Designing a nanobody against the archaeal protein Alba

The target is Alba, a DNA- and RNA-binding protein from Archaea. Its site is a mostly helical surface, with hydrophobic side chains bordered by basic and polar ones.

Target sequence: MAEVVESKEDENKKSGLQTIYVGTKPLIRYVMAAIALYLNERPNKLKIAARGRAISRAVDVAEVLRTLYLKGILDVEDVKIHTDRIEDKKSPGKTDRVSSMEILLRKKEEVLQRKQS

Starting nanobody (VHH): EVQLVESGGGLVQPGGSLRLSCAASGVTSSDNMMGWFRQAPGKGREFVATHLTLDGSDRTNYADSVKGRFTISRDNAGNSVYLQMNSLRAEDTAVYYCLFLAAPDYRALLLAFYWGQGTQVTVSS

Predicted starting complex, target first:
Amino acid sequence: MAEVVESKEDENKKSGLQTIYVGTKPLIRYVMAAIALYLNERPNKLKIAARGRAISRAVDVAEVLRTLYLKGILDVEDVKIHTDRIEDKKSPGKTDRVSSMEILLRKKEEVLQRKQS
Amino acid sequence: EVQLVESGGGLVQPGGSLRLSCAASGVTSSDNMMGWFRQAPGKGREFVATHLTLDGSDRTNYADSVKGRFTISRDNAGNSVYLQMNSLRAEDTAVYYCLFLAAPDYRALLLAFYWGQGTQVTVSS
């Protein structure tokens, strides 16, 4: 699929994390965005984040990346779940509880090993 | 069906310049990535430069080996991408492939990766 070339750069200056916030758009659009960000910015970690009903789609995004488009390149490092409190728009001072999830994808260790062009 | 037409390759001396062009036809997606990958003899296909349009924002990125020498650009109105290659070196010799990445059909889980046929760039004295 896509070929990954990693140059030798100062590790202390690498941008390590990019986040994709999954909402109501079709699944494949978030998958495309993740692949494009990976190819364009080459982050060490990629986070897929979602709240509420979008959580199922975020899991789908992560799994399509891991098993298909970025197979062998990224793996799931961590999954965190939280309860967020958001303010009720119609009742100031009241909050609603919403589940949230963050899925952390990281480059496999073999991909990060030393390369010489 | 999307088609990519590449042009601009050729033979050039070290230090010379070439400009590659790639025109995509049949494209309707507003979010997409176009770019250039290259393959030297006996090696895998490697990233050169990309131009990403996502949510109305444009981003470019370059392989470290070409930064400062190559410039990627796009036609304002169309689905064409260009690669201006300056200060060419022998190690830039490769077949250059245009890539178009988009999600033209949301019903399929398979993204549209379209590759051109390639254009040869040869840097030799």

All structures and outcomes here are computed, not measured, and real binding may differ. Residues are numbered sequentially along each chain, not by an antibody scheme.

At the start, the binder's third complementarity-determining loop (CDR3) covers target Pro26, Leu27, Ile28, Val31, Met32 and Ile35, and its backbone hydrogen-bonds to target Tyr69. Binder Asp31 and Asp55 form salt bridges at the target's basic patch, Lys25 and Arg29. Each candidate is compared with the parent, the best design so far, and all substitutions are in the binder.

The first candidate has arginine in place of Asn32 (CDR1) and isoleucine in place of both Leu52 (CDR2) and Leu109 (CDR3). It underperforms in silico. In the parent, Asn32 and Leu52 only graze the target, while Leu109 rests on target Leu27 and hydrogen-bonds through its backbone to target Tyr69. The candidate has no reliable pose, and no single substitution can be blamed.

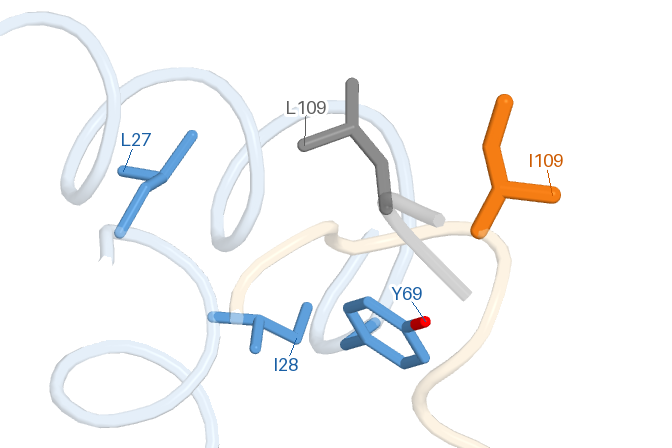
Isoleucine (orange) in place of Leu109 (gray), laid onto the parent's pose, with target Leu27, Ile28 and Tyr69 (blue). Here and below, any dashes link polar atoms that lie close in one sampled model; only those that persist from model to model count as bonds in the text.

Glutamine in place of Asn32 is predicted to strengthen binding and is carried forward. Both amides merely brush target Met32, so the contacts do not explain the gain.

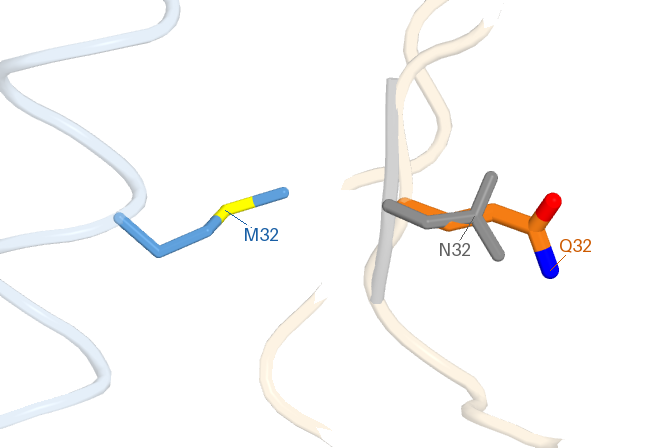
Glutamine in place of Asn32, beside target Met32.

Tryptophan in place of Gln32 leaves predicted affinity about level, and glutamine stays. Even this large ring hardly reaches target Met32, suggesting a position at the rim of the interface.

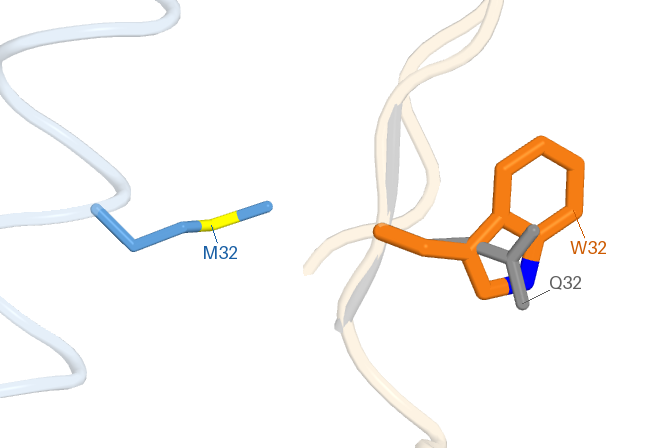
Tryptophan in place of Gln32, beside target Met32.

Leucine in place of Phe113, in CDR3, is predicted to weaken binding. The parent's ring makes only marginal contact with target Tyr69, and the candidate cannot be placed with confidence, so the cause is unclear.

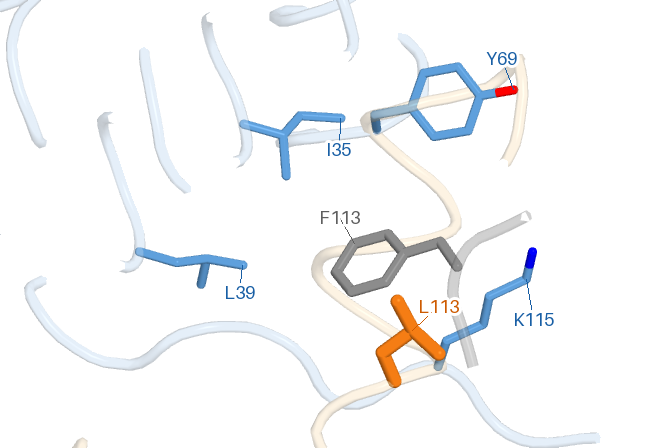
Leucine in place of Phe113, on the parent's pose, with target Ile35, Leu39 and Tyr69.

With tryptophan in place of Leu52, glutamate in place of Leu111 and glutamine in place of Phe113, predicted affinity decreases. In the parent, Leu52 meets target Ala36, and Leu111 in CDR3 lies against target Ile28, Met32 and Tyr69. Burying a charge there is probably costly, but no dependable pose emerges and the three effects cannot be separated.

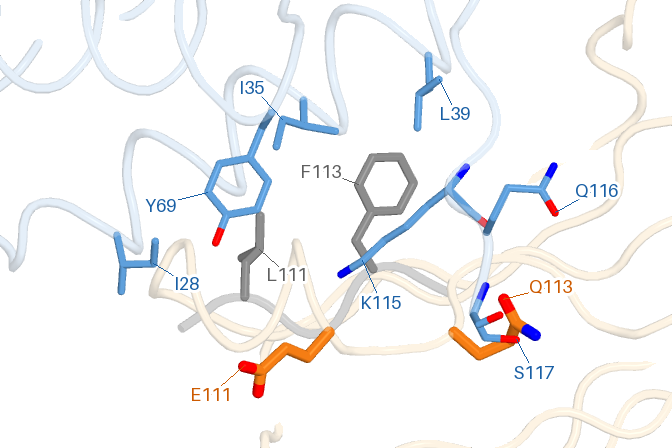
Glutamate in place of Leu111 and glutamine in place of Phe113, on the parent's pose, with target Ile28, Leu39 and Tyr69.

Isoleucine in place of Ala103, in CDR3, is predicted to strengthen binding greatly, and this candidate becomes the parent. Alanine touches target Ile28 and Met32; isoleucine keeps both and also reaches target Arg29. The branched side chain probably fills space along the helix that a methyl group leaves empty.

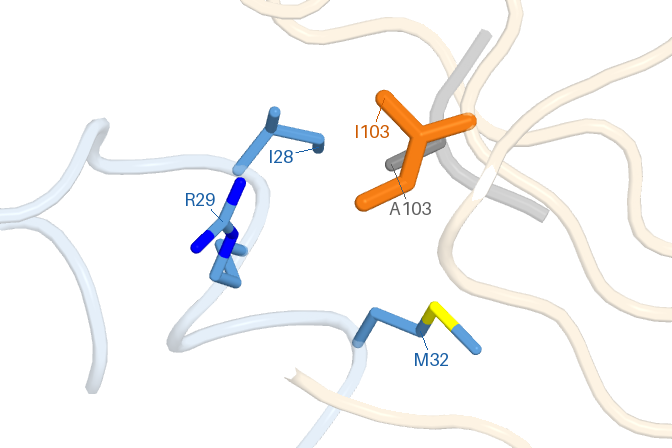
Isoleucine in place of Ala103, with target Ile28, Arg29 and Met32.

Phenylalanine in place of Tyr106, in CDR3, underperforms in silico. Tyrosine leans on target Pro26 and Arg29, whereas phenylalanine holds no lasting contact. The pose shifts, binder Leu109 leaves target Leu27 and Val64, and binder Phe113 leaves target Leu39. The loss may owe more to this rearrangement than to any bond made by the hydroxyl.

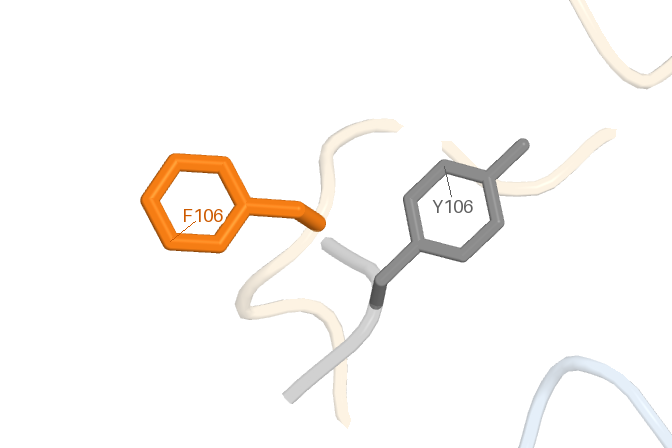
Phenylalanine in place of Tyr106, with the parent laid onto the new pose and no target residue near enough to draw.

Methionine in place of Leu52, isoleucine in place of Pro104 (CDR3) and leucine in place of Phe113 together outperform the parent in silico, and all three are kept. Flexible Met52 retains target Ala36 and adds target Met32. Position 104 has no persistent contact before or after, and position 113 gives up target Leu39. Elsewhere, binder Asp31 and Asp55 gain packing against target Arg29, and binder Leu54 against target Met32, while some other contacts lapse. Methionine is a plausible contributor, but its effect is not isolated.

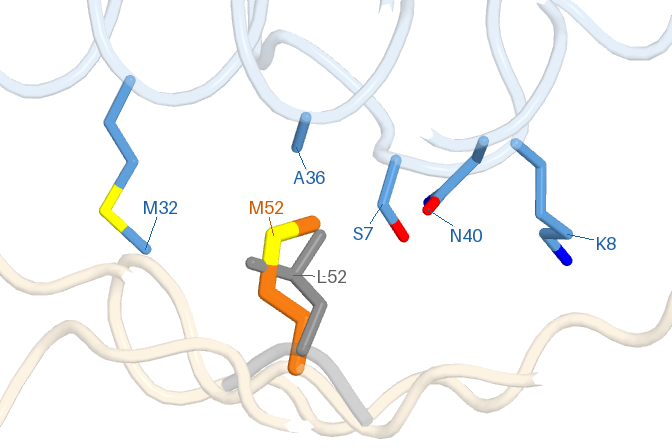
Methionine in place of Leu52, with target Met32, Ala36 and Asn40.

Lysine in place of Gln32, glycine in place of Thr50 and threonine in place of Leu54 are together predicted to be damaging. In CDR2, glycine loses Thr50's hydrogen bond and packing with target Asn40. Leu54 spans target Arg29, Met32 and Ala33, but the shorter threonine only skims Met32, as position 32 does before and after. Either CDR2 loss could account for the result.

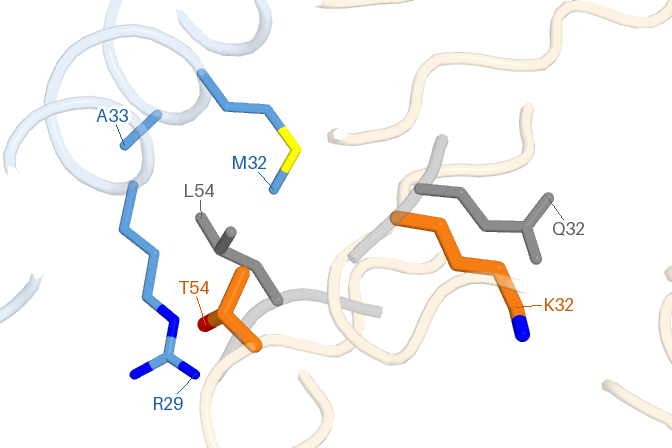
Threonine in place of Leu54 and lysine in place of Gln32, with target Arg29, Met32 and Ala33.

With tyrosine in place of Leu111, predicted affinity decreases sharply. Leucine fits against target Ile28 and Tyr69, with a backbone hydrogen bond to the latter. The candidate yields no trustworthy pose; the bulky, polar-tipped ring may not fit where the loop runs so close to the target.

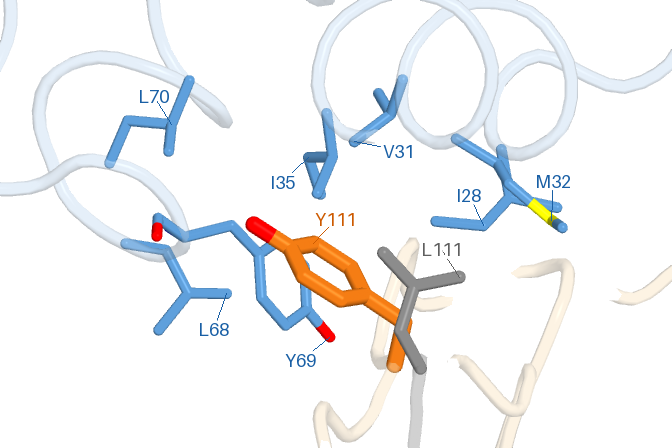
Tyrosine in place of Leu111, on the parent's pose, with target Ile28, Val31, Met32 and Tyr69.

Tyrosine in place of Gln32 is predicted to be tolerated, without benefit, so the parent stands. Contact with target Met32 remains glancing, and binder Leu101 loses its packing on target Ile35 at no evident cost.

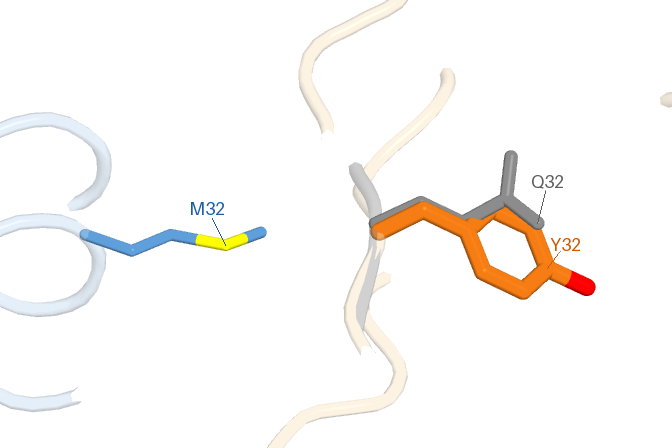
Tyrosine in place of Gln32, beside target Met32.

Asparagine in place of Met33 (CDR1), tryptophan in place of Asp55 (CDR2) and glycine in place of Tyr106 are jointly predicted to weaken binding severely. In the parent, Met33 touches target Ala36, Asp55 forms salt bridges with target Lys25 and Arg29, and Tyr106 covers target Pro26, Ile28 and Arg29. Removing a charge and two packing groups probably undermines several anchors, though the new pose is too uncertain to read.

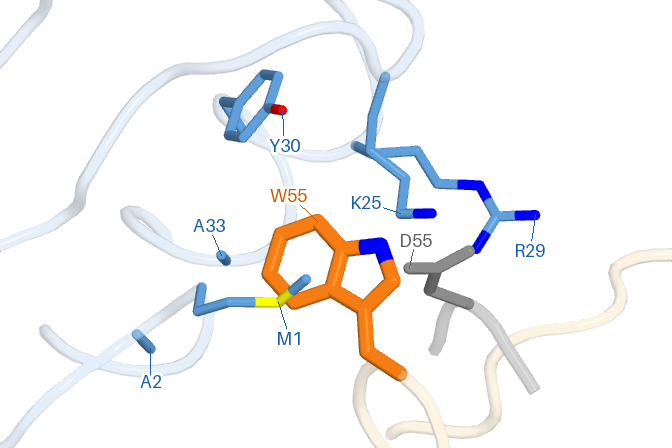
Tryptophan in place of Asp55, with target Lys25, Arg29 and Tyr30.

Phenylalanine in place of Tyr106, tried on the current parent, is neutral in silico and is not kept. This time both rings cover target Pro26, Ile28 and Arg29. The hydroxyl seems dispensable when the ring stays seated, and the same substitution can fare differently in different parents.

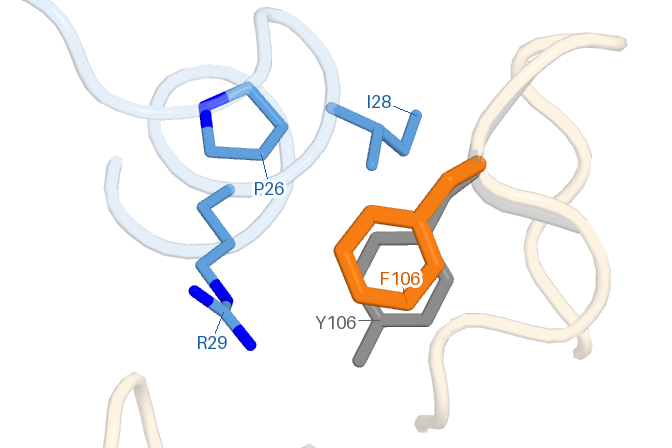
Phenylalanine in place of Tyr106, with target Pro26, Ile28 and Arg29.

Asparagine in place of Gln32, a reversion, leaves predicted affinity essentially unchanged, and glutamine remains. Both scarcely meet target Met32, and glutamine's earlier advantage is not apparent in this parent.

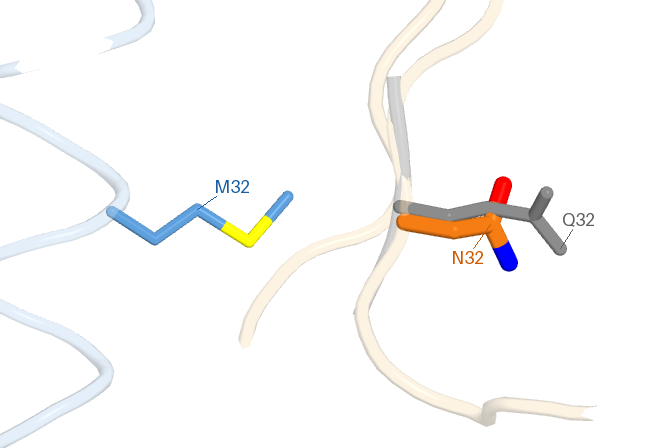
Asparagine in place of Gln32, beside target Met32.

Arginine in place of Leu101, in CDR3, is predicted to be damaging. Leucine contacts target Met32 and Ile35; arginine keeps only Ile35. Binder Met52 also loses target Met32, although binder Leu111 gains it. A charged group probably suits this hydrophobic stretch poorly.

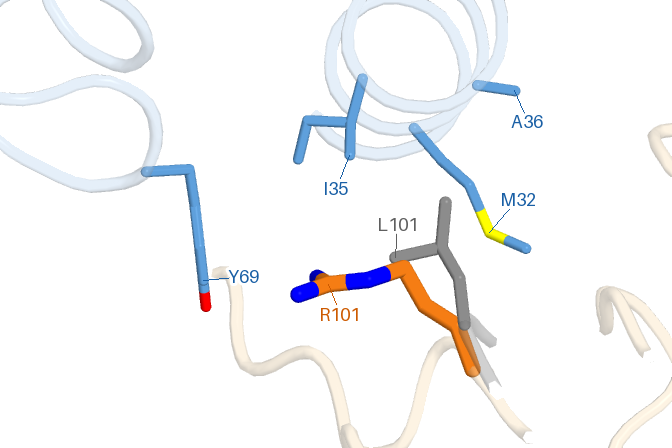
Arginine in place of Leu101, with target Met32, Ile35 and Ala36.

Phenylalanine in place of Ile103 underperforms by a wide margin in silico. Isoleucine nestles among target Ile28, Arg29 and Met32, while the candidate has no credible pose. Taken with alanine's result, this suggests a space that isoleucine fills and a rigid ring overcrowds.

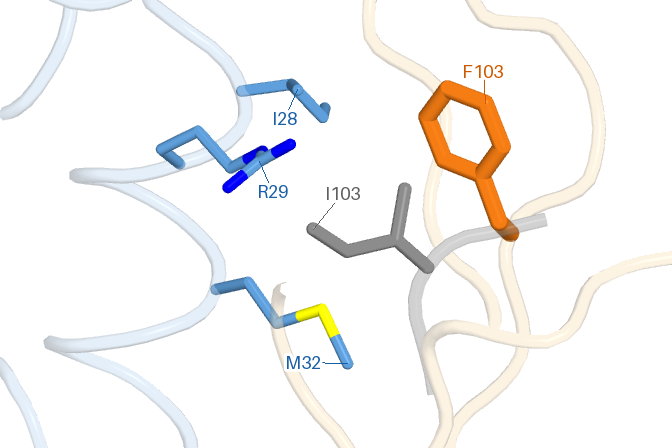
Phenylalanine in place of Ile103, with target Ile28, Arg29 and Met32.

Threonine in place of Asp31, in CDR1, is predicted to weaken binding greatly. Aspartate packs and forms a salt bridge with target Arg29, whereas neutral threonine has no stable partner. Binder Asp55 also loses its bridge to target Lys25. A new hydrogen bond from binder Tyr106 to target Arg29 apparently cannot replace the charge pairing.

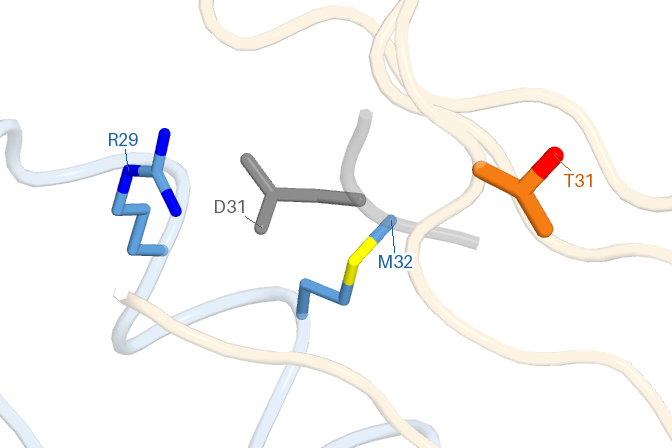
Threonine in place of Asp31, with target Arg29 and Met32.

Alanine in place of Leu110, in CDR3, is predicted to be tolerated but brings no gain and is not adopted. Either residue only grazes target Ile28 and Tyr69, so this side chain probably contributes little.

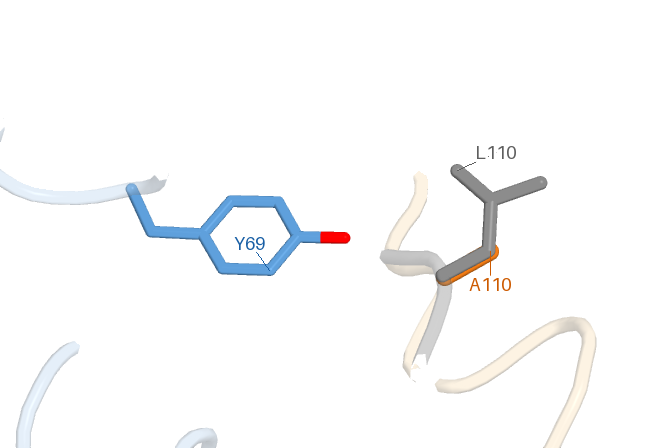
Alanine in place of Leu110, beside target Tyr69.

The best design overall carries Gln32, Met52, Ile103, Ile104 and Leu113. It far outperforms the starting nanobody in silico, and its interface is predicted with confidence.

Final sequence: EVQLVESGGGLVQPGGSLRLSCAASGVTSSDQMMGWFRQAPGKGREFVATHMTLDGSDRTNYADSVKGRFTISRDNAGNSVYLQMNSLRAEDTAVYYCLFLAIIDYRALLLALYWGQGTQVTVSS

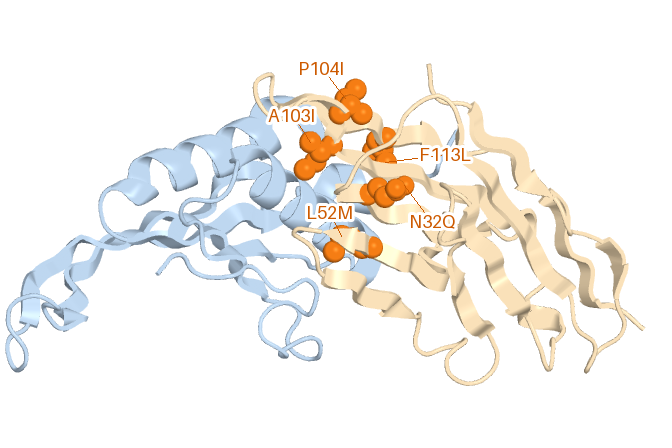
The final complex, with the target pale blue, the binder pale orange and side chains that differ from the start as orange spheres.

The predictions favor a binder that covers the hydrophobic surface around target Ile28 and Met32 with medium-sized aliphatic side chains. Isoleucine at binder position 103 gives the clearest gain, with leucines preferred at 101 and 111 and an aromatic ring at 106, where tyrosine is the safer choice. The backbone of binder residues 109 and 111 hydrogen-bonds to target Tyr69.

They also favor acidic partners for target Lys25 and Arg29, most clearly binder Asp31 opposite Arg29. Binder Asp55 at that patch, Met52 and Leu54 on the helix, and Thr50 at target Asn40 look useful, though they are varied only alongside other substitutions. Binder positions 32 and 110 appear permissive, and the preference at 113 depends on context. The changes to avoid are large rings at 103 or 111, charge within the hydrophobic contact, and loss of the acid at 31.